Designing a minibinder for a Sphingomonadaceae peptidyl-prolyl cis-trans isomerase

The binder covers a patch of strands, loops and a few helical residues on this isomerase, where nonpolar side chains lie among charged ones. It is a helical minibinder of 71 residues. Every structure and outcome here reflects a computed view of the interface, not a laboratory measurement.

Target sequence: MRLKMLMATLAGLFAFGPALAQDAAPAAPTTPAAPAAAPAPAVDPANILDLELSTGGTVKILLRPDKAPHSVERIRSLANRGFYDGLVFHRVIEGFMAQTGDPRGDGTGGSDLPDLKAEFNDMPHVRGVMSMARADNPDSANSQFFIMLTANLRLDGKYTAIGRVISGMQYVDAIERGEPPANPSKIVRARTEAAEPTLPVAAAATAADPHAHEREEEAAKAVKSVLKGEMKDDQKPKK

Starting binder: MTELMKKFMKIMKKFEKNPDDKEIQEKLAKLLEKVEKNPKAFEEYLQSQVGREELFDKIDKVYAEYLRKQA

Backbone model:
């Protein structure tokens, strides 16, 4: 199932948002609370990664879960847990790319999560593309990633491209060069817009857990089963 | 809006209508090579087109093909 179909479905879900938008306007006399989110194309704020860099500003990256679903989820999960906060750009090559995401700061480390299988795709490695770093094994990506400073199409189909910069490339261009740099630039803070919404309406529309409805349905079914007096043994055997 | 960015927007409109046209593809790729050196203007366009990622894919394919020919 392609993420593009999921994004279209989310855009349709945002069409229900008029009722929620009514709740968001608590008697402001002349100020609309926010511009009405044009219903489509909706931006899923979970797919906008904000990297605040020590180079002076925030880089916004559009993540592509339709191209690399597990790698994108790894990045979102680690960012929103604060894993990338304070990590240095430890390998930055002029005319090529800037690499980060290693808590050891020397290229040898990663998260304590299992390595990711490769999710090679058709995104070309042009300037501004974000891609997963890895060792020689194609299935060794973990937490390290790089942002292309200049196109290098030799990487295409060999590294998992996961997104691209849509704002703040000047702050990526300012990253201190070196392997490692003498005074490494760093990620000050990394979060998706779903975790720290900076967009007024689209962020509010998707701030809730996207699976909260499913959990509520499961809870309602469980309550309904108890009220009818029918319980499965696996729900009751341990008092 | 800069003259470069005006040309880019005009070519993008033509490209969206006729994405397989080789002359339009070549003009777009040459402009992209110049536009990426001015990231602020290009980013303004990218942000305006979020939600249309198929368009990003088409642009990037055209640009990648152009870059391969230059190598």
């Amino acid at each position: 199932m392609r993420l593009k179909m999921l994004m279209a479905t989310l855009a349709g879900l945002f069409a229900f948002g008029p009722a929620l938008a009514q709740d968001a306007a608590p008697a402001a006399p002349t100020t609309p609370a926010a511009p009405a989110a044009a219903p489509a194309p909706a931006v899923d704020p979970a797919n906008i990664l904000d990297l605040e860099l020590s180079t002076g500003g925030t880089v916004k990256i559009l993540l592509r879960p339709d191209k690399a679903p597990h790698s994108v989820e790894r990045i979102r999960s680690l960012a929103n847990r604060g894993f990338y906060d304070g990590l240095v750009f430890h390998r930055v090559i002029e005319g090529f790319m800037a690499q980060t995401g290693d808590p050891r700061g020397d290229g040898t480390g990663g998260s304590d999560l299992p390595d990711l299988k490769a999710e090679f795709n058709d995104m070309p490695h042009v300037r501004g593309v974000m891609s997963m770093a890895r060792a020689d094994n194609p299935d060794s990506a973990n937490s390290q990633f790089f942002i292309m400073l200049t196109a290098n199409l030799r990487l295409d189909g060999k590294y998992t491209a996961i997104g691209r910069v849509i704002s703040g490339m000047q702050y990526v261009d300012a990253i201190e060069r070196g392997e490692p740099p003498a005074n490494p630039s760093k990620i000050v803070r990394a979060r998706t817009e779903a975790a720290e919404p900076t967009l007024p309406v689209a962020a509010a529309a998707t701030a809730a857990d996207p699976h909260a409805h499913e959990r509520e349905e499961e809870a309602a079914k469980a309550v309904k089963s108890v009220l009818k007096g029918e319980m499965k043994d696996d729900q009751k055997p341990k008092k | 809006m800069t003259e470069l960015m005006k040309k880019f927007m005009k070519i993008m409109k033509k490209f969206e209508k006729n994405p397989d046209d080789k002359e339009i593809q070549e003009k777009l790729a040459k402009l992209l090579e110049k536009v990426e050196k001015n990231p602020k203007a290009f980013e303004e366009y990218l942000q305006s087109q979020v939600g249309r990622e198929e368009l990003f894919d088409k642009i990037d394919k055209v640009y990648a093909e152009y870059l391969r020919k230059q190598a």

Edited residues always belong to the binder. Each trial builds on the best design so far, initially the starting binder, and is compared with it.

Trial 1. Problem: Val50, in a loop, rests on target Val43, while Asp60, in helix 4, touches target Pro124 and forms a salt bridge with Arg164. What follows from Val50 to Gln with Asp60 to Glu? Solution: A large predicted loss. The binder can no longer be placed reliably, so contacts cannot show which edit is responsible.

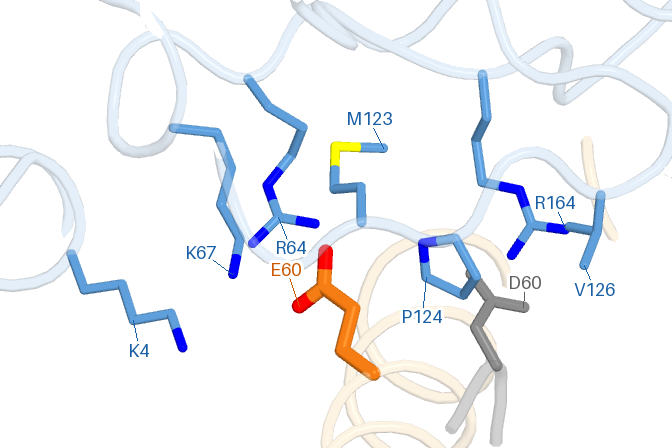
Asp60 to Glu, overlaid on the earlier pose near target Pro124 and Arg164, with the old side chain gray, the new one orange and target residues blue. Here and below, any dashes link polar atoms that lie close in one sampled model; only those that persist from model to model count as bonds in the text.

Trial 2. Problem: In helix 4, Glu53 lies against target Leu62 and Arg64, and Arg68 touches target Leu153 and pairs with Asp156. How do Glu53 to Ala and Arg68 to Ser fare? Solution: The variant ranks far worse, with no dependable binding arrangement. Shortening and neutralizing both side chains may remove support from both ends of the helix.

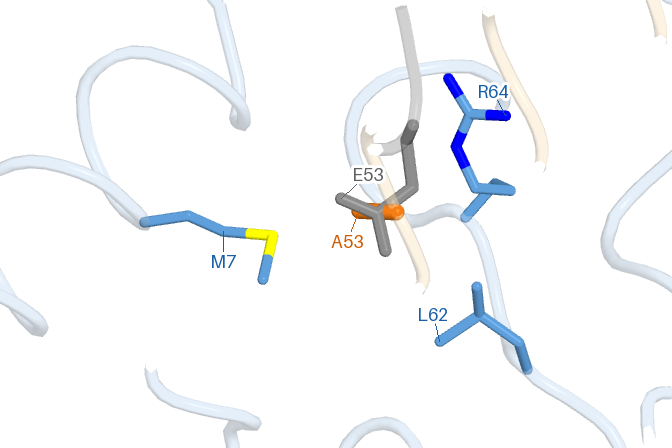
Glu53 to Ala, overlaid on the earlier pose near target Leu62 and Arg64.

Trial 3. Problem: Glu36, in helix 2, contacts target Arg127, including through a backbone hydrogen bond, and Phe56, in helix 4, touches target Leu62. What do Glu36 to Phe and Phe56 to Tyr do? Solution: The predicted effect is strongly positive, and both edits are carried forward. Phe36 covers target Val126 and Arg127, while Tyr56 has no consistent partner. Binder Phe42 also settles against target Arg127 and Met169. Aromatic packing around this arginine plausibly helps, though neither edit is tested alone.

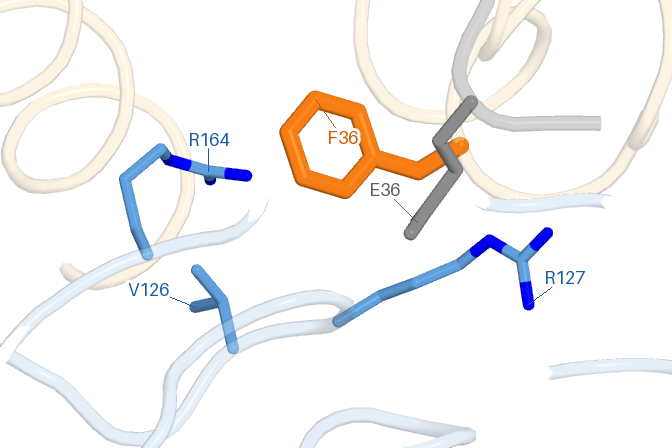
Glu36 to Phe beside target Val126 and Arg127.

Trial 4. Problem: Phe42, in helix 3, meets target Arg127 and Met169, and Asp57, in helix 4, pairs with target Arg64. What about Phe42 to Trp with Asp57 to Glu? Solution: They come out far behind in the prediction. Trp42 keeps the same partners and Glu57 bridges target Arg64 and Lys67, but the binder shifts. The larger ring may fit poorly, or Glu57 may be repelled by nearby target Asp122.

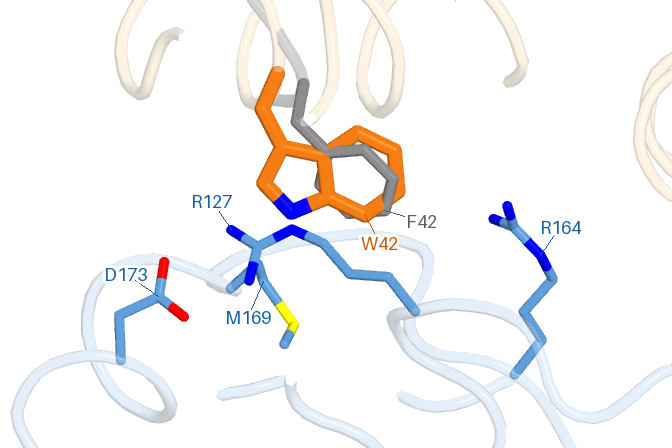
Phe42 to Trp beside target Arg127 and Met169.

Trial 5. Problem: Glu43, in helix 3, touches target Ser167 and hydrogen-bonds to the backbone of Gly168 and Met169, while Asp57 pairs with target Arg64. How do Glu43 to Asp and Asp57 to Phe compare? Solution: The ranking is about level, and neither is kept. Asp43 only grazes target Met169 and Gln170, while Phe57 lies on target Lys67, Asp122 and Met123. New packing may offset the lost polar contacts.

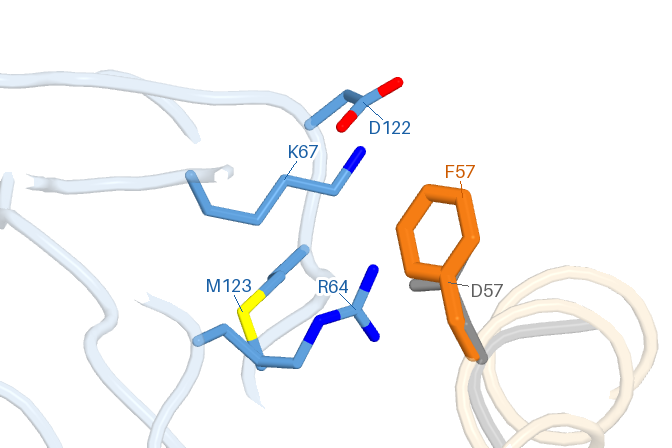
Asp57 to Phe among target Arg64, Lys67, Asp122 and Met123.

Trial 6. Problem: Phe42 rests on target Arg127 and Met169, and Lys61, in helix 4, touches target Pro124 and pairs with Asp122. What comes of Phe42 to Gln and Lys61 to Pro? Solution: The pair is predicted to weaken binding greatly, and no reliable placement emerges. Proline lacks the backbone hydrogen that a helix uses, so it may distort helix 4. Losing the ring could also matter.

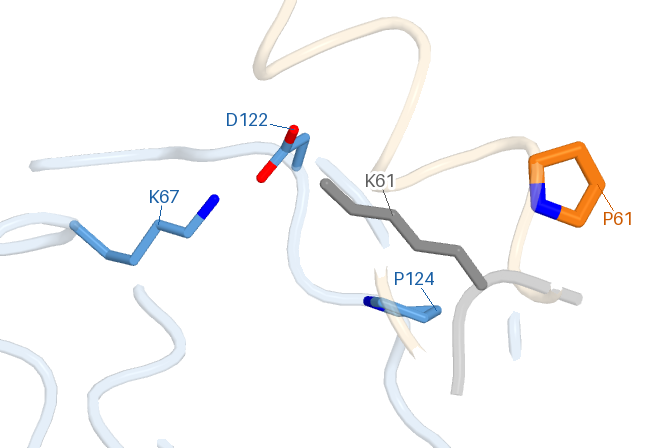
Lys61 to Pro, overlaid on the earlier pose near target Asp122 and Pro124.

Trial 7. Problem: Phe36 covers target Val126 and Arg127, and Ala64, in helix 4, touches target Pro124 and Leu153. Where do Phe36 to Met and Ala64 to Phe lead? Solution: To a predicted tie, so neither is kept. Met36 holds target Arg127 but loses Val126, while Phe64 adds target Val126, Asn152 and Asp156. Binder Leu67 leaves target Leu153, suggesting that packing is merely redistributed.

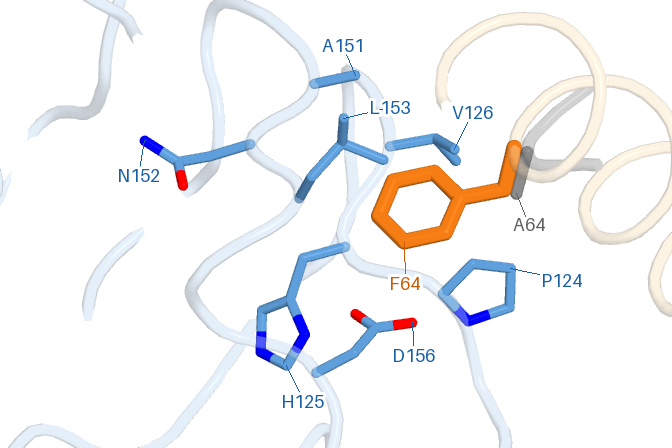
Ala64 to Phe near target Pro124, Val126 and Leu153.

Trial 8. Problem: Leu46, in helix 3, lies on target strand residues Val165 and Ile166, and Glu53 touches target Leu62. What is the effect of Leu46 to Tyr with Glu53 to Val? Solution: The predicted effect is strongly negative. Tyr46 hydrogen-bonds to target Arg164 and Val53 touches target Arg64, but binder Glu43 loses its bond to target Gly168. Bulk against the strand, or removing an acid near arginines, could be the cost.

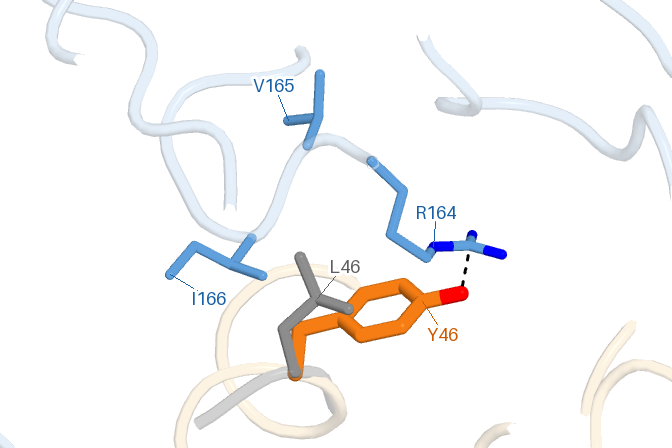
Leu46 to Tyr near target Arg164 and Ile166, with the old binder overlaid on the new pose.

Trial 9. Problem: Leu46 touches target Val165 and Ile166, while Asp60 meets target Pro124 and Val126 and pairs with Arg164. How do Leu46 to Gln and Asp60 to Leu fare? Solution: The design ranks better, and both edits are carried forward. Gln46 hydrogen-bonds with target Arg164, including through backbone, and still touches Ile166. Leu60 rests on target Pro124 and Val126, and binder Glu53 now forms salt bridges with target Arg64 and Arg164. The new polar contacts may more than replace the bridge from Asp60.

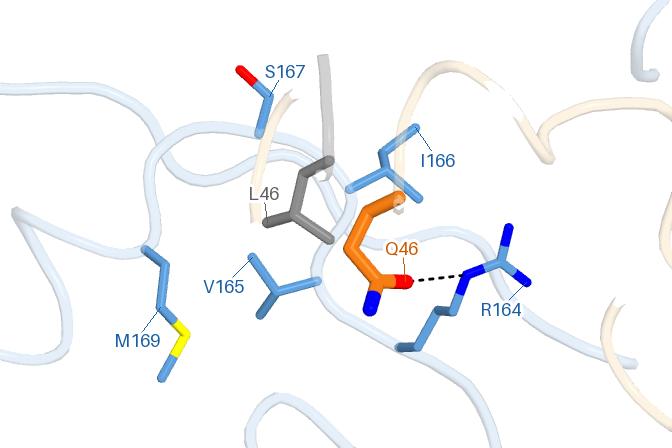
Leu46 to Gln beside target Arg164, Val165 and Ile166.

Trial 10. Problem: Glu53 touches target Leu62 and bridges Arg64 and Arg164, and Leu67, in helix 4, meets target Leu153. What do Glu53 to Gln and Leu67 to Tyr bring? Solution: A predicted loss. The binder shifts, Gln53 keeps only target Leu62, and Tyr67 scarcely reaches target Leu153. Glutamine resembles glutamate in size, so the missing charge is a likely factor, alongside poorer packing at position 67.

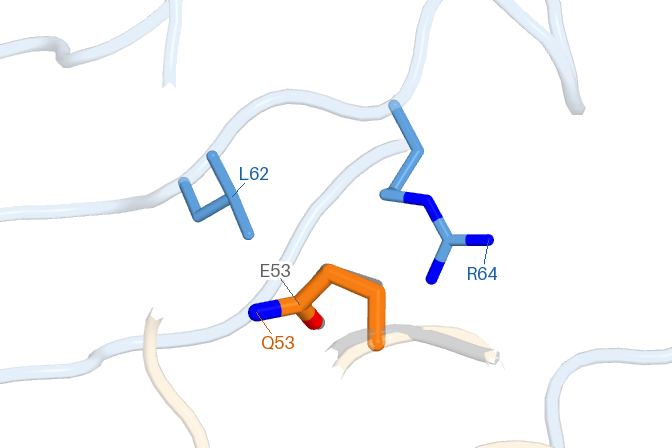
Glu53 to Gln near target Leu62 and Arg64, with the old binder overlaid on the new pose.

Trial 11. Problem: Phe42 contacts target Arg127 and Met169, and Val50 contacts target Val43 and Ile166. What happens with Phe42 to Asp and Val50 to Trp? Solution: The variant comes out behind in the prediction. Trp50 adds target Ile48, but Asp42 only brushes target Met169, and binder Phe36 loses its packing against target Val126 and Arg127. The two phenylalanines may therefore support each other.

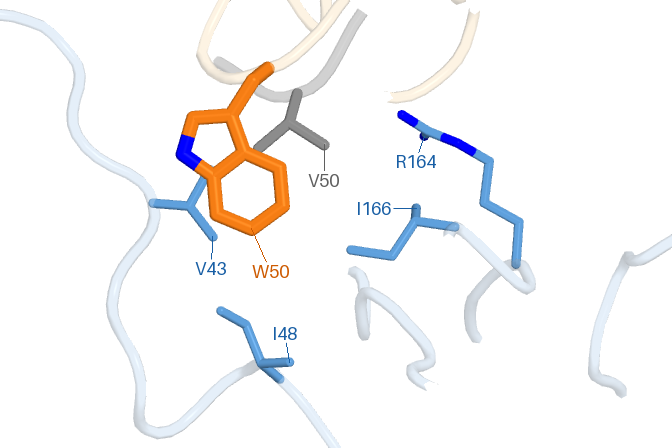
Val50 to Trp among target Val43, Ile48 and Ile166.

Trial 12. Problem: Phe42 lies on target Arg127 and Met169, and Tyr56 now leans on target Arg164. How do Phe42 to Lys and Tyr56 to Gln rank? Solution: Far worse, with the binder in a different pose. Gln56 hydrogen-bonds to target Arg164, and Lys42 pairs with target Asp173 but sits near Arg127. Replacing a ring with a positive charge beside that arginine probably hurts.

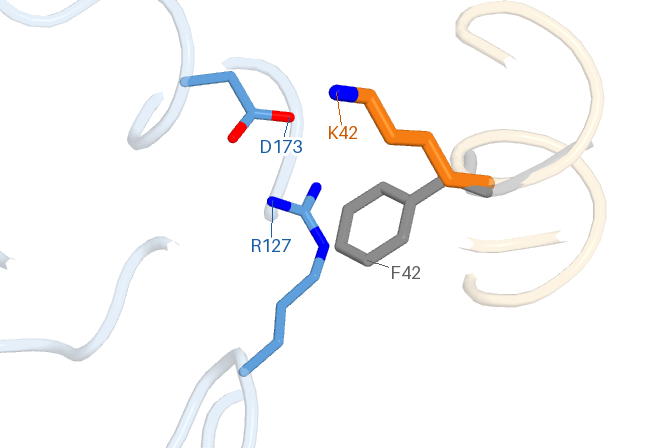
Phe42 to Lys near target Arg127 and Asp173, with the old binder overlaid on the new pose.

Trial 13. Problem: Gln46 bonds with target Arg164 and touches Ile166, and Leu60 covers target Pro124 and Val126. What follows from Gln46 to Asn with Leu60 to Asp? Solution: The prediction hardly changes, and neither is kept. Asn46 lies on target Val165 and Ile166, Asp60 regains its bridge to target Arg164, and binder Glu53 loses its salt bridges. One acid seems able to stand in for another. This variant differs from the trial 3 design only at position 46, hinting that an amide suits that site better than leucine.

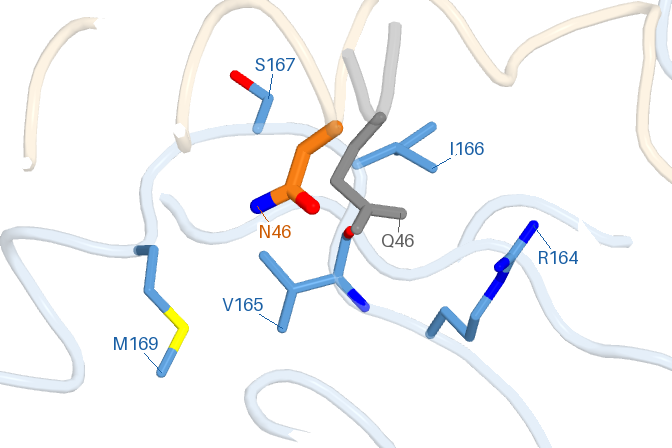
Gln46 to Asn beside target Arg164, Val165 and Ile166.

Trial 14. Problem: Phe42 meets target Arg127 and Met169, while Gln49, in helix 3, just grazes target Arg164. What about Phe42 to Tyr with Gln49 to Arg? Solution: The predicted effect is negative. Tyr42 keeps its packing and adds a hydrogen bond to the backbone of target Arg127, but Arg49 lies against target Arg164. Repulsion between like charges is a plausible cause, although the tyrosine may contribute.

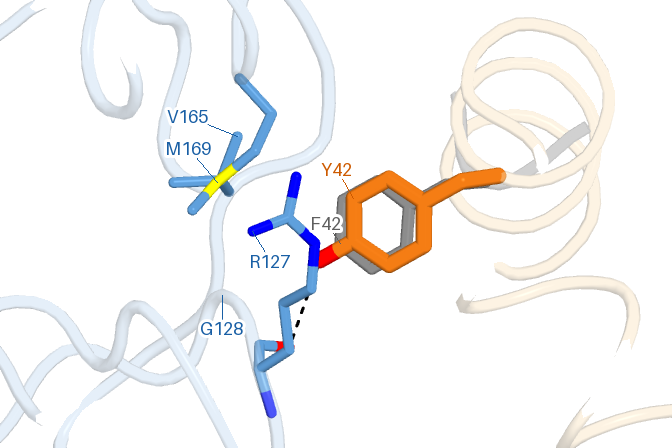
Phe42 to Tyr beside target Arg127 and Met169.

Trial 15. Problem: Gln46 hydrogen-bonds with target Arg164, which Gln49 only brushes. Where do Gln46 to Tyr and Gln49 to Glu lead? Solution: To a large predicted loss. Tyr46 lies along the target strand without those hydrogen bonds, and Glu49 takes over the bridges to target Arg64 and Arg164 from binder Glu53. Tyrosine at 46 also features in trial 8, suggesting that the ring fits poorly here.

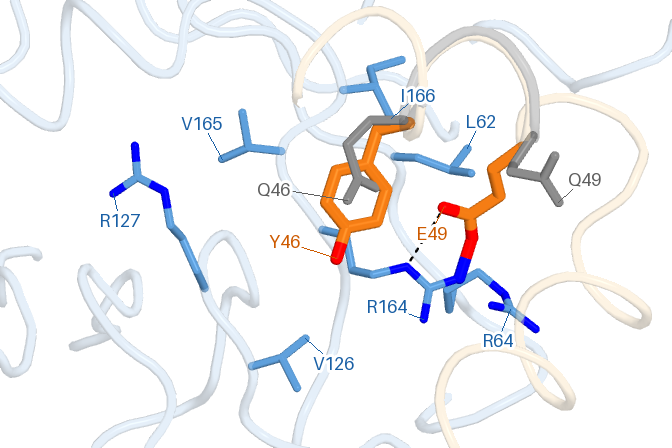
Gln46 to Tyr and Gln49 to Glu near target Arg64, Arg164 and Ile166.

Trial 16. Problem: Gln47, in helix 3, hydrogen-bonds to the backbone of target Ile166, and Leu60 touches target Pro124 and Val126. What do Gln47 to Asn and Leu60 to Trp do? Solution: They are predicted to weaken binding sharply. Trp60 adds target Met123, Val129 and Arg164, but Asn47 hardly reaches the strand, and binder Gln46 loses a hydrogen bond to target Arg164. The shorter amide or the bulky ring may loosen the hold on the strand.

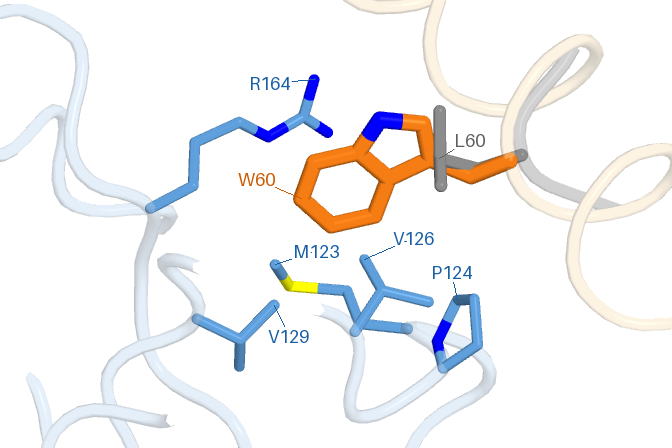
Leu60 to Trp among target Met123, Pro124, Val126, Val129 and Arg164.

Trial 17. Problem: Phe36 covers target Val126 and Arg127, and Glu53 touches target Leu62 and bridges Arg64 and Arg164. How do Phe36 to Tyr and Glu53 to Asp compare? Solution: They rank about equal with the best design so far, which stays. Tyr36 keeps the same packing partners, and Asp53 still pairs with target Arg64, though close to Asp66. Preserving a ring and an acid seems sufficient.

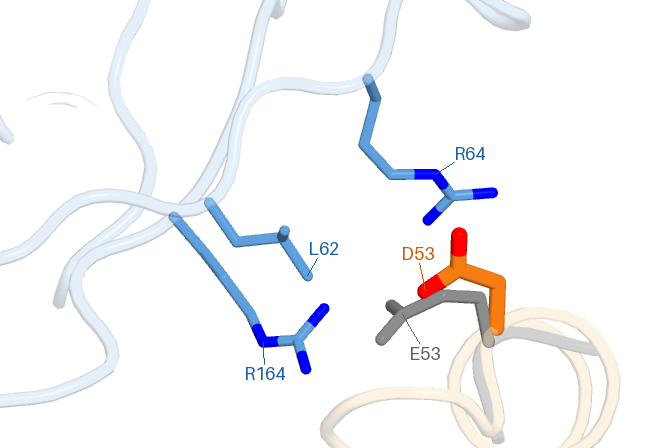
Glu53 to Asp near target Leu62, Arg64 and Arg164.

The overall best is the trial 9 design, which ranks far better than the start and has a confidently predicted interface. It carries Glu36 to Phe, Leu46 to Gln, Phe56 to Tyr and Asp60 to Leu.

Final binder: MTELMKKFMKIMKKFEKNPDDKEIQEKLAKLLEKVFKNPKAFEEYQQSQVGREELYDKILKVYAEYLRKQA

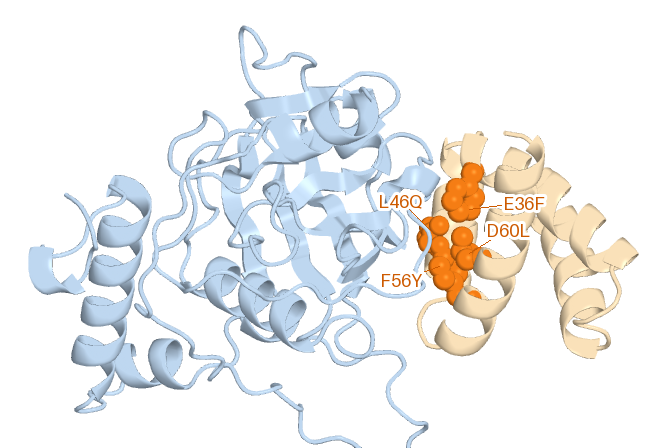
The whole final complex, with the target pale blue, the binder pale orange and side chains that differ from the start as orange spheres.

What does this target want? Edits come in pairs, so preferences at single positions are inferences. Around target Val126, Arg127 and Met169, the predictions favor phenylalanine at binder position 42 and a ring or methionine at 36. Along the target strand from Arg164 to Ile166, they favor an amide at binder position 46 and glutamine at 47, with Val50 packing alongside. Near target Arg64, they favor an acid at binder position 53. Binder position 60 can offer leucine to target Pro124 and Val126, or aspartate to Arg164, while binder Leu67 and Arg68 cover target Leu153 and Arg68 pairs with target Asp156.

The predictions argue against replacing binder Phe42, or placing tyrosine at 46, arginine at 49, a neutral residue at 53 or proline at 61. They also disfavor extra bulk at position 60 combined with a shorter amide at 47, which trades hydrogen bonds along the target strand for broader packing.